The target is a DUF3107 family protein from an Acidimicrobiia bacterium, possibly one domain of it: MRVRIGLADTGTDVDVDIEDADAFVAELQEAIDSDKSLIWVEDPERGRYAIAVGKIAYVHIEGEQTRSVGLR
The starting binder is a nanobody: QVQLQESGGGLVQAGGSLRLSCAASGSDFFLNPLGWYRQAPGKQRELLASIILGGGTNYADSVKDRFTISRDNAKNTVYLQINSLKPEDTAVYYCNSHDPPRGDDGYDYWGQGTQVTVSS

In silico complex, binder last:
């Protein structure tokens, strides 16, 4: 699934392909709840990213569907 | 798609406090920026407080030190604690979820609002 991660300080974003979006969201929530400083994101084509949790403004997940809007 | 429902408003004496709640339907509401706004009669809707995914908060100068935004991700709920209330805080208070922009566009989801009335 295509995932866009918006960064707070620069207003930029990072686009990554994530195989299991539900697992990523669960990991992200756990990182927030555990006050972790980093989360790792793995893109099959582009490799691994370390992203500062405190710098994440939003996460947008495009799901598979019959229209342009994602479903969960 | 997210649906938002505010609660916790009411009539309160000046100097009092209220805790507003915004319950979100659907999963993963914390992925979007969340905010509280208010609109008094004859005025434009104004942003009061916001919280981003990573936990950073921002406040309008007019309400900082009196209002506190927080969230409970397990309950899909965002809160606004409003203290030291003044008659000028009388307004309808709205919860907002901002679906992030895609190119030039984004979507804002709004609740129905909850009335806060502060008597002198």
């Amino acid at each position: 699934m295509r995932v866009r991660i918006g960064l707070a300080d620069t207003g930029t974003d990072v686009d990554v392909d994530i195989e299991d979006a539900d697992a990523f969201v669960a990991e992200l929530q756990e990182a927030i709840d555990s006050d972790k400083s980093l989360i790792w994101v793995e893109d099959p084509e582009r490799g691994r990213y370390a992203i500062a949790v405190g710098k994440i403004a939003y996460v947008h997940i495009e799901g598979e569907q019959t229209r342009s809007v994602g479903l969960r | 798609q997210v649906q938002l429902q505010e609660s916790g408003g009411g009539l309160v004496q000046a100097g009092g406090s209220l805790r507003l709640s915004c319950a979100a339907s659907g999963s993963d509401f914390f992925l979007n920026p969340l905010g509280w706004y208010r609109q008094a009669p004859g005025k434009q809707r104004e942003l009061l407080a916001s919280i981003i995914l990573g936990g950073g908060t921002n406040y309008a100068d007019s309400v900082k030190d009196r209002f506190t935004i927080s969230r409970d991700n397990a309950k899909n709920t965002v809160y606004l604690q409003i203290n030291s209330l003044k008659p000028e805080d009388t307004a309808v208070y709205y919860c907002n979820s901002h679906d992030p922009p895609r190119g030039d566009d984004g979507y804002d989801y709004w609740g129905q609002g909850t009335q806060v009335t502060v008597s002198s």

Residues are numbered sequentially along each chain shown, so nanobody positions do not follow a standard antibody scheme. The site on the target combines a greasy helix face (Val25, Leu28, Gln29, Ile32), a turn at Val53 to Ile56, and the strand Ala57 to His60. Charged residues sit around it, including Arg4, Asp9, Lys55 and Glu62. In the starting model, binder CDR1 covers the helix with Phe30 and meets Tyr58 and Val59 with Pro33 and Leu31. CDR2 lies along the turn and the start of the strand, and CDR3 reaches Tyr58 and Arg4. Every structure here, and every gain, loss or tie, is a computational estimate, not a measurement. Each round changes the template, the best design so far, and a change is carried forward only if it is predicted to improve on it.

The first round tests L53K + P100W, in binder CDR2 and CDR3. The double mutant is expected to be a far weaker binder, so the template stays. Leu53 packs against target Leu28, Ile32, Ile56, Tyr58 and Val59 while its backbone hydrogen-bonds with Ala57; Pro100 rests on Tyr58. With both replaced, the model no longer settles on a trustworthy pose. A likely contributor is lysine's charge, which suits a greasy pocket poorly, but the larger Trp100 changes at the same time and the two cannot be separated.

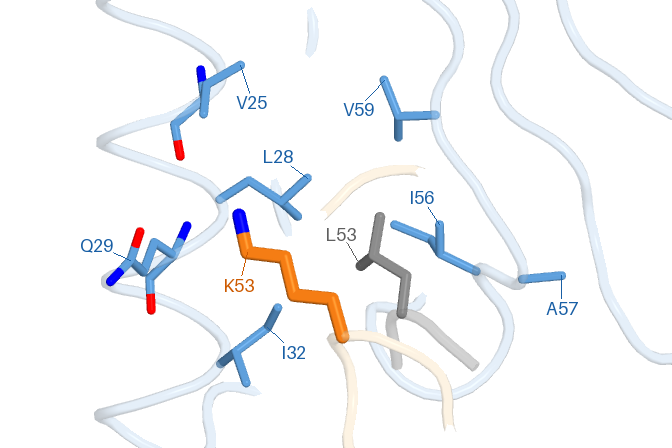
Close-up of L53K, with the old side chain gray, the new one orange and target residues blue, including Leu28, Ile32, Ile56 and Val59. In every panel, a dashed line is a polar contact in that particular model; the description keeps to bonds found in a majority of the models.

Next comes F30V + P101I, pairing the CDR1 residue on the helix with a CDR3 residue near Arg4. This is a poorer predicted binder than the template, which is kept. Phe30 packs on Val25, Leu28, Gln29 and Ile32; Val30 keeps no steady contact with the target. Ile101 does find Arg4, Tyr58 and His60, but the backbone hydrogen bond from position 101 to Arg4 disappears and the whole pose shifts. Valine is probably too small to cover the helix as phenylalanine does, though the pair leaves each share of the loss unknown.

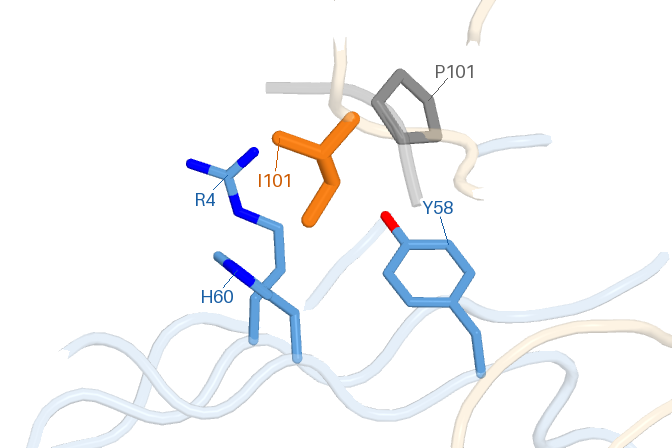
Close-up of P101I beside target residues Arg4, Tyr58 and His60.

P101G then tests the same CDR3 position alone. Predicted binding is about the same, and the template does not change. Pro101 gives a backbone hydrogen bond to Arg4, whereas Gly101 is modelled with only a faint contact to His60. Since the original interaction comes from the backbone, losing the proline side chain may matter little.

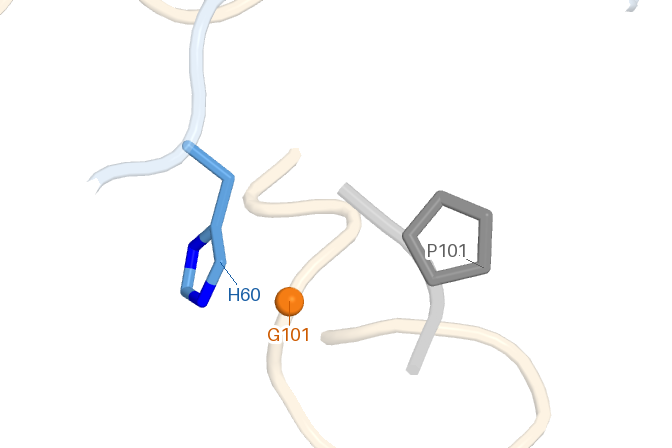
Close-up of P101G near target His60.

F30V returns, this time with R102G in CDR3. Together they are expected to hurt badly, and the template is retained. Phe30 has its broad packing on the helix, while Arg102 makes only slight contact with Arg4 and His60. The variant has no dependable pose, so its new contacts cannot be read. Lost aromatic bulk at position 30 is a reasonable suspect, but the round does not isolate it.

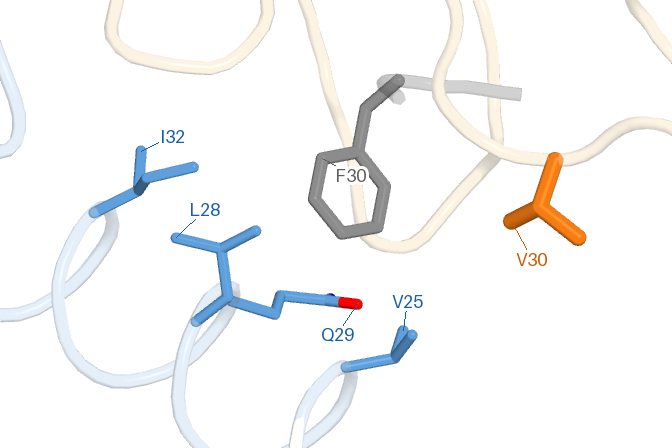
Close-up of F30V against target residues Val25, Leu28, Gln29 and Ile32.

G54W + P100L changes a CDR2 glycine and the CDR3 proline on Tyr58. The pair underperforms the template in silico by a wide margin and is dropped. Binder Gly54 pairs backbone to backbone with target Ile56, and Pro100 packs on Tyr58; neither contact can be relied on in the variant's model. Tryptophan is far larger than glycine and may not fit where the two chains run so close, although P100L could also contribute.

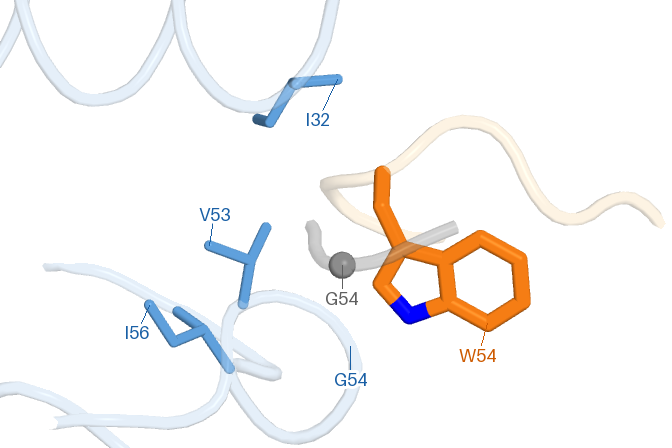
Close-up of G54W with target residues Ile32, Val53, Gly54 and Ile56.

G56S makes a small change further along CDR2. It comes out level with the template, which carries on unchanged. Gly56 has no steady contact with the target, and Ser56 only grazes target Gly54. A short hydroxyl side chain probably adds too little here to matter.

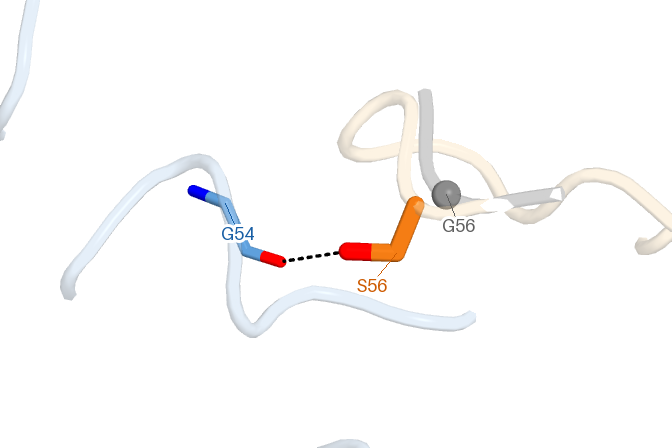
Close-up of G56S near target Gly54.

Position 56 is tried again with a long, charged side chain, in G56R + P101G. This combination is a better predicted binder and becomes the template. Where Gly56 had no steady partner, Arg56 forms a salt bridge with target Asp9, despite lying close to the like-charged Lys55. Gly101 this time keeps the backbone hydrogen bond to Arg4. The opposite charges of Arg56 and Asp9 plausibly supply the gain, especially as P101G alone was neutral, but an effect that needs both mutations remains possible.

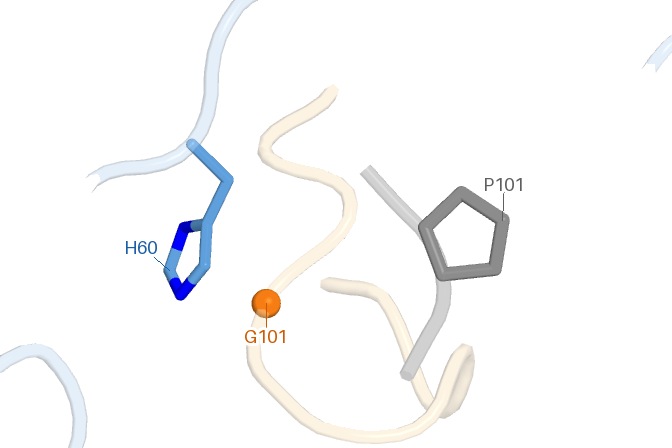
Close-up of P101G near target His60, in the design that also carries G56R.

From this template, R56K + G101R swaps one basic residue for another in CDR2 and puts a bulky one into CDR3. Predicted binding is weaker, so both mutations are discarded. Lys56 still forms the salt bridge with Asp9 and is no longer noted as crowding Lys55. Arg101, however, has no steady target contact, the backbone hydrogen bond to Arg4 is gone, and Phe30 loses its packing on Leu28. Placing a positive side chain near Arg4 may be part of the problem, but the pair does not settle which mutation costs more.

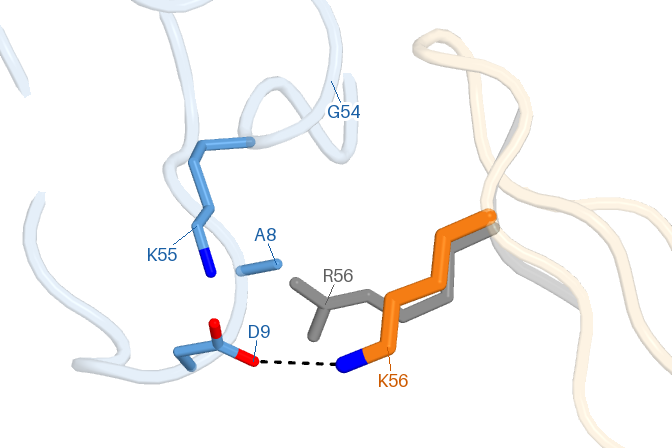
Close-up of R56K with target residues Ala8, Asp9, Gly54 and Lys55.

D105Q removes a negative charge from CDR3. It is predicted to make essentially no difference, and the template stands. Neither Asp105 nor Gln105 has a steady contact with the target, which fits the flat result.

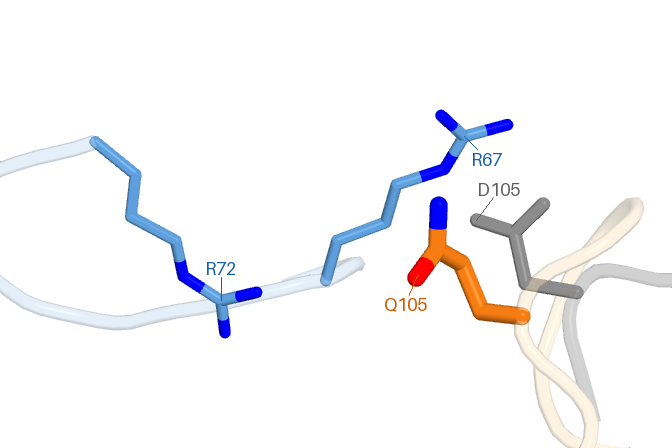
Close-up of D105Q, with target residues Arg67 and Arg72 drawn.

P33Q + I52S makes two greasy positions polar, one in CDR1 and one in CDR2. The result is expected to be a much weaker binder, and neither mutation is kept. Pro33 packs on target Tyr58 and Ile52 on Ala57; with Gln33 and Ser52 the model offers no reliable pose. Both replacements are polar where the template makes nonpolar contacts, a plausible reason for the drop, with the shares unresolved.

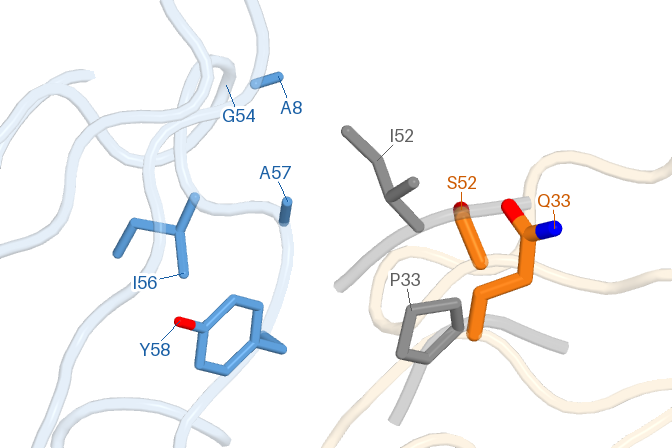
Close-up of I52S and P33Q with target residues Ala8, Gly54, Ile56, Ala57 and Tyr58.

P33D + G54V revisits two positions already seen in other pairs. It too falls far behind in silico, leaving the template as it was. Pro33 gives up its place on Tyr58 for a charged side chain, and Gly54, whose backbone pairs with Ile56, gains a branched one. No firm pose emerges. Charge at 33 and added bulk at 54 are both credible causes, and nothing here chooses between them.

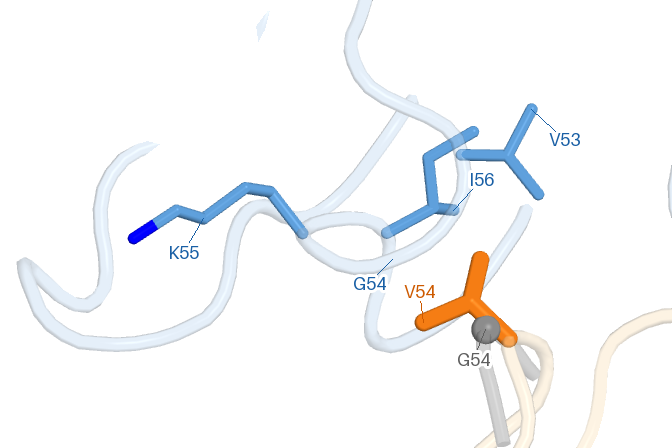
Close-up of G54V with target residues Val53, Gly54, Lys55 and Ile56.

D28L + F29I alters the start of CDR1, at the edge of the helix contact. The pair outperforms the template in silico and replaces it. Asp28 sits close to target Glu64, a like charge; Leu28 instead lightly touches Val25 and Gln29. Position 29 has no steady target contact before or after. Elsewhere, framework residue Asn73 gains a hydrogen bond to target Asp33. Removing the repulsion between two negative charges probably helps, but F29I came along and its share is unknown.

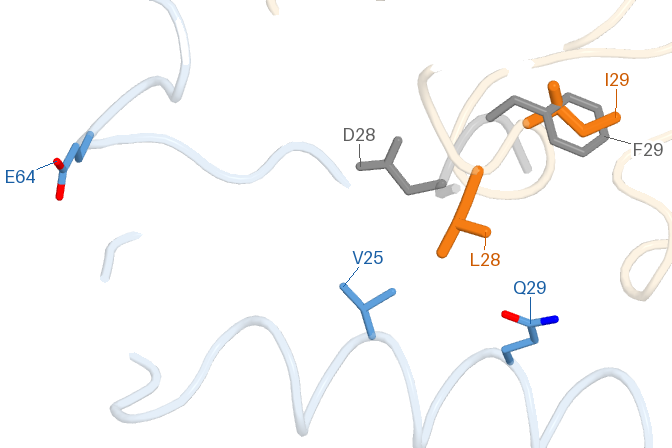
Close-up of D28L and F29I with target residues Val25, Gln29 and Glu64.

L31Y enlarges a CDR1 side chain beside the target strand. Though a single mutation, it is expected to hurt severely, and Leu31 stays. Tyr31 retains both the backbone pairing and the packing with Val59, and even adds Ile61. Around it, Phe30 loses Ile32, Asn73 loses its bond to Asp33, and Arg56 again lies close to Lys55. The larger ring may disturb its neighbours, yet these contacts do not fully explain so large a loss.

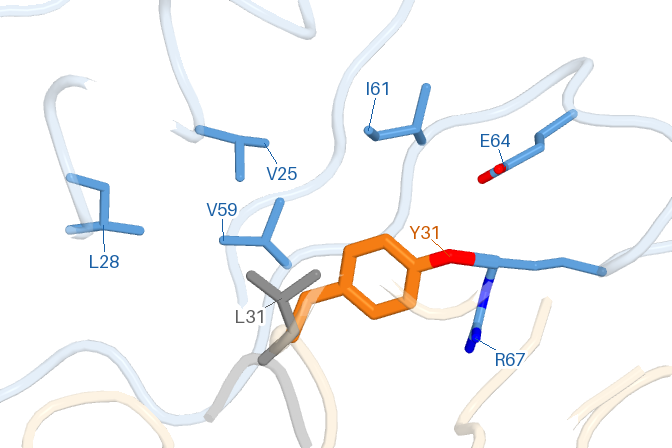
Close-up of L31Y with target residues Val25, Leu28, Val59, Ile61, Glu64 and Arg67.

L53T returns to the CDR2 position that opened the series, now alone. It is a better predicted binder, and Thr53 joins the template. Leu53 packs widely, on Leu28, Ile32, Ile56, Tyr58 and Val59; Thr53 keeps only the Ile56 packing. It preserves the backbone pairing with Ala57 and adds a hydrogen bond from its side chain to Ala57's backbone. That extra polar contact may more than repay the lost packing.

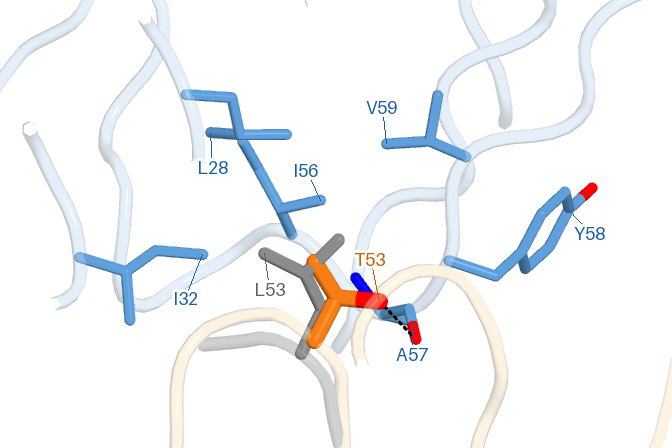
Close-up of L53T with target residues Leu28, Ile32, Ile56, Ala57, Tyr58 and Val59.

F30P + I52R strikes the helix contact and the Ala57 contact together. Predicted binding is far weaker, and the template holds. Phe30 covers Val25, Leu28, Gln29 and Ile32, while Ile52 packs on Ala57; the variant yields no pose worth interpreting. Proline lacks phenylalanine's aromatic ring, and arginine brings charge to a nonpolar contact, so either could be responsible.

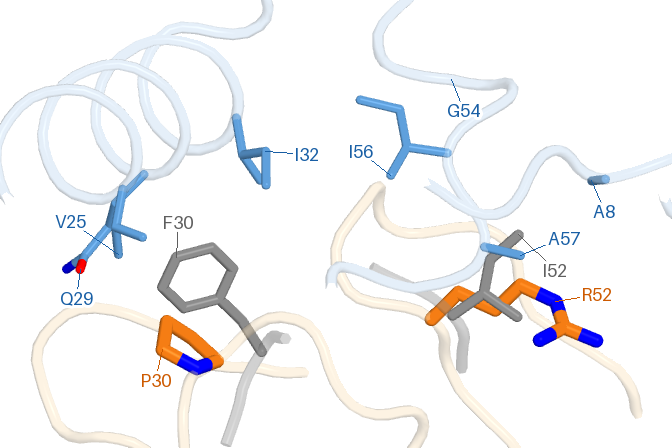
Close-up of F30P and I52R with target residues including Val25, Gln29, Ile32, Ile56 and Ala57.

P33I tests position 33 by itself, with a side chain that is still greasy. It is nonetheless expected to be a much poorer binder, and Pro33 remains. Proline packs on Tyr58; with isoleucine the pose can no longer be trusted. Hydrophobic character alone is evidently not enough for the model, and proline's compact, rigid ring may be what suits this spot.

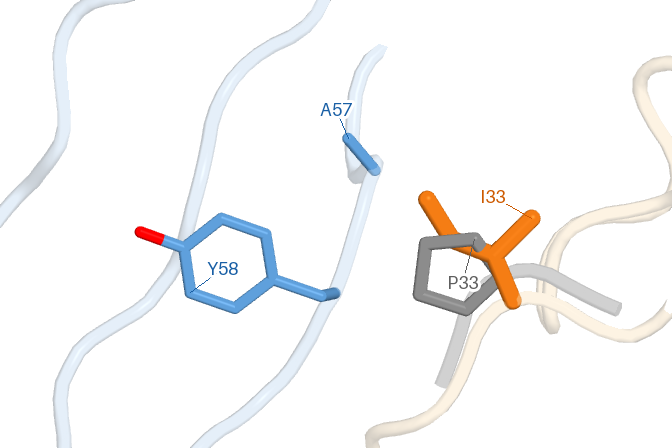
Close-up of P33I with target residues Ala57 and Tyr58.

The best design overall is therefore the template after L53T. It carries D28L, F29I, L53T, G56R and P101G, and is predicted to bind far more strongly than the starting nanobody: QVQLQESGGGLVQAGGSLRLSCAASGSLIFLNPLGWYRQAPGKQRELLASIITGGRTNYADSVKDRFTISRDNAKNTVYLQINSLKPEDTAVYYCNSHDPGRGDDGYDYWGQGTQVTVSS

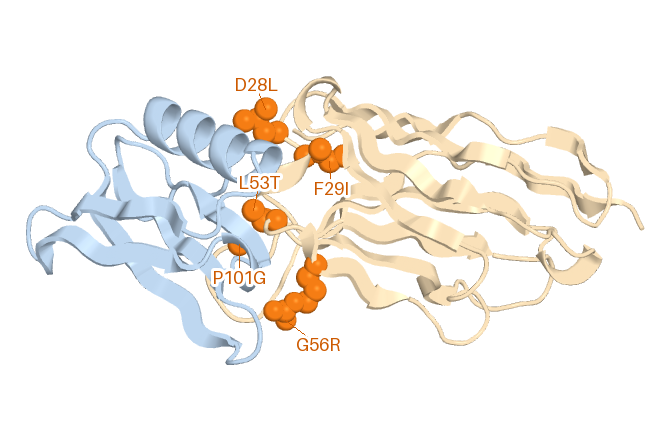
The whole final complex, with the target pale blue, the binder pale orange and the side chains that differ from the start shown as orange spheres.

For this target, the predictions favor a binder that keeps a greasy core and adds polar contacts where the target offers partners. Phe30 belongs on the helix: every design that replaced it with valine or proline fared worse, though always alongside another mutation. Leu31 should stay, since tyrosine alone was costly. Pro33 is the clearest requirement on Tyr58, because even isoleucine failed there. Ile52 and Pro100 also look worth keeping on Ala57 and Tyr58, with less certainty, as they were only changed in pairs.

Along the turn, position 53 favors a small side chain that can hydrogen-bond, such as threonine; lysine appeared only in a failed pair. Position 54 is best left as glycine, since both bulkier replacements came in poor pairs. Position 56 seems to want a positive charge facing Asp9, most safely arginine, while serine adds nothing. At 101, glycine is tolerated and keeps the backbone close to Arg4, whereas isoleucine and arginine both appeared in weaker pairs. Near Glu64, it seems wise to avoid a negative charge at position 28. Position 105 appears free to vary, at least to glutamine.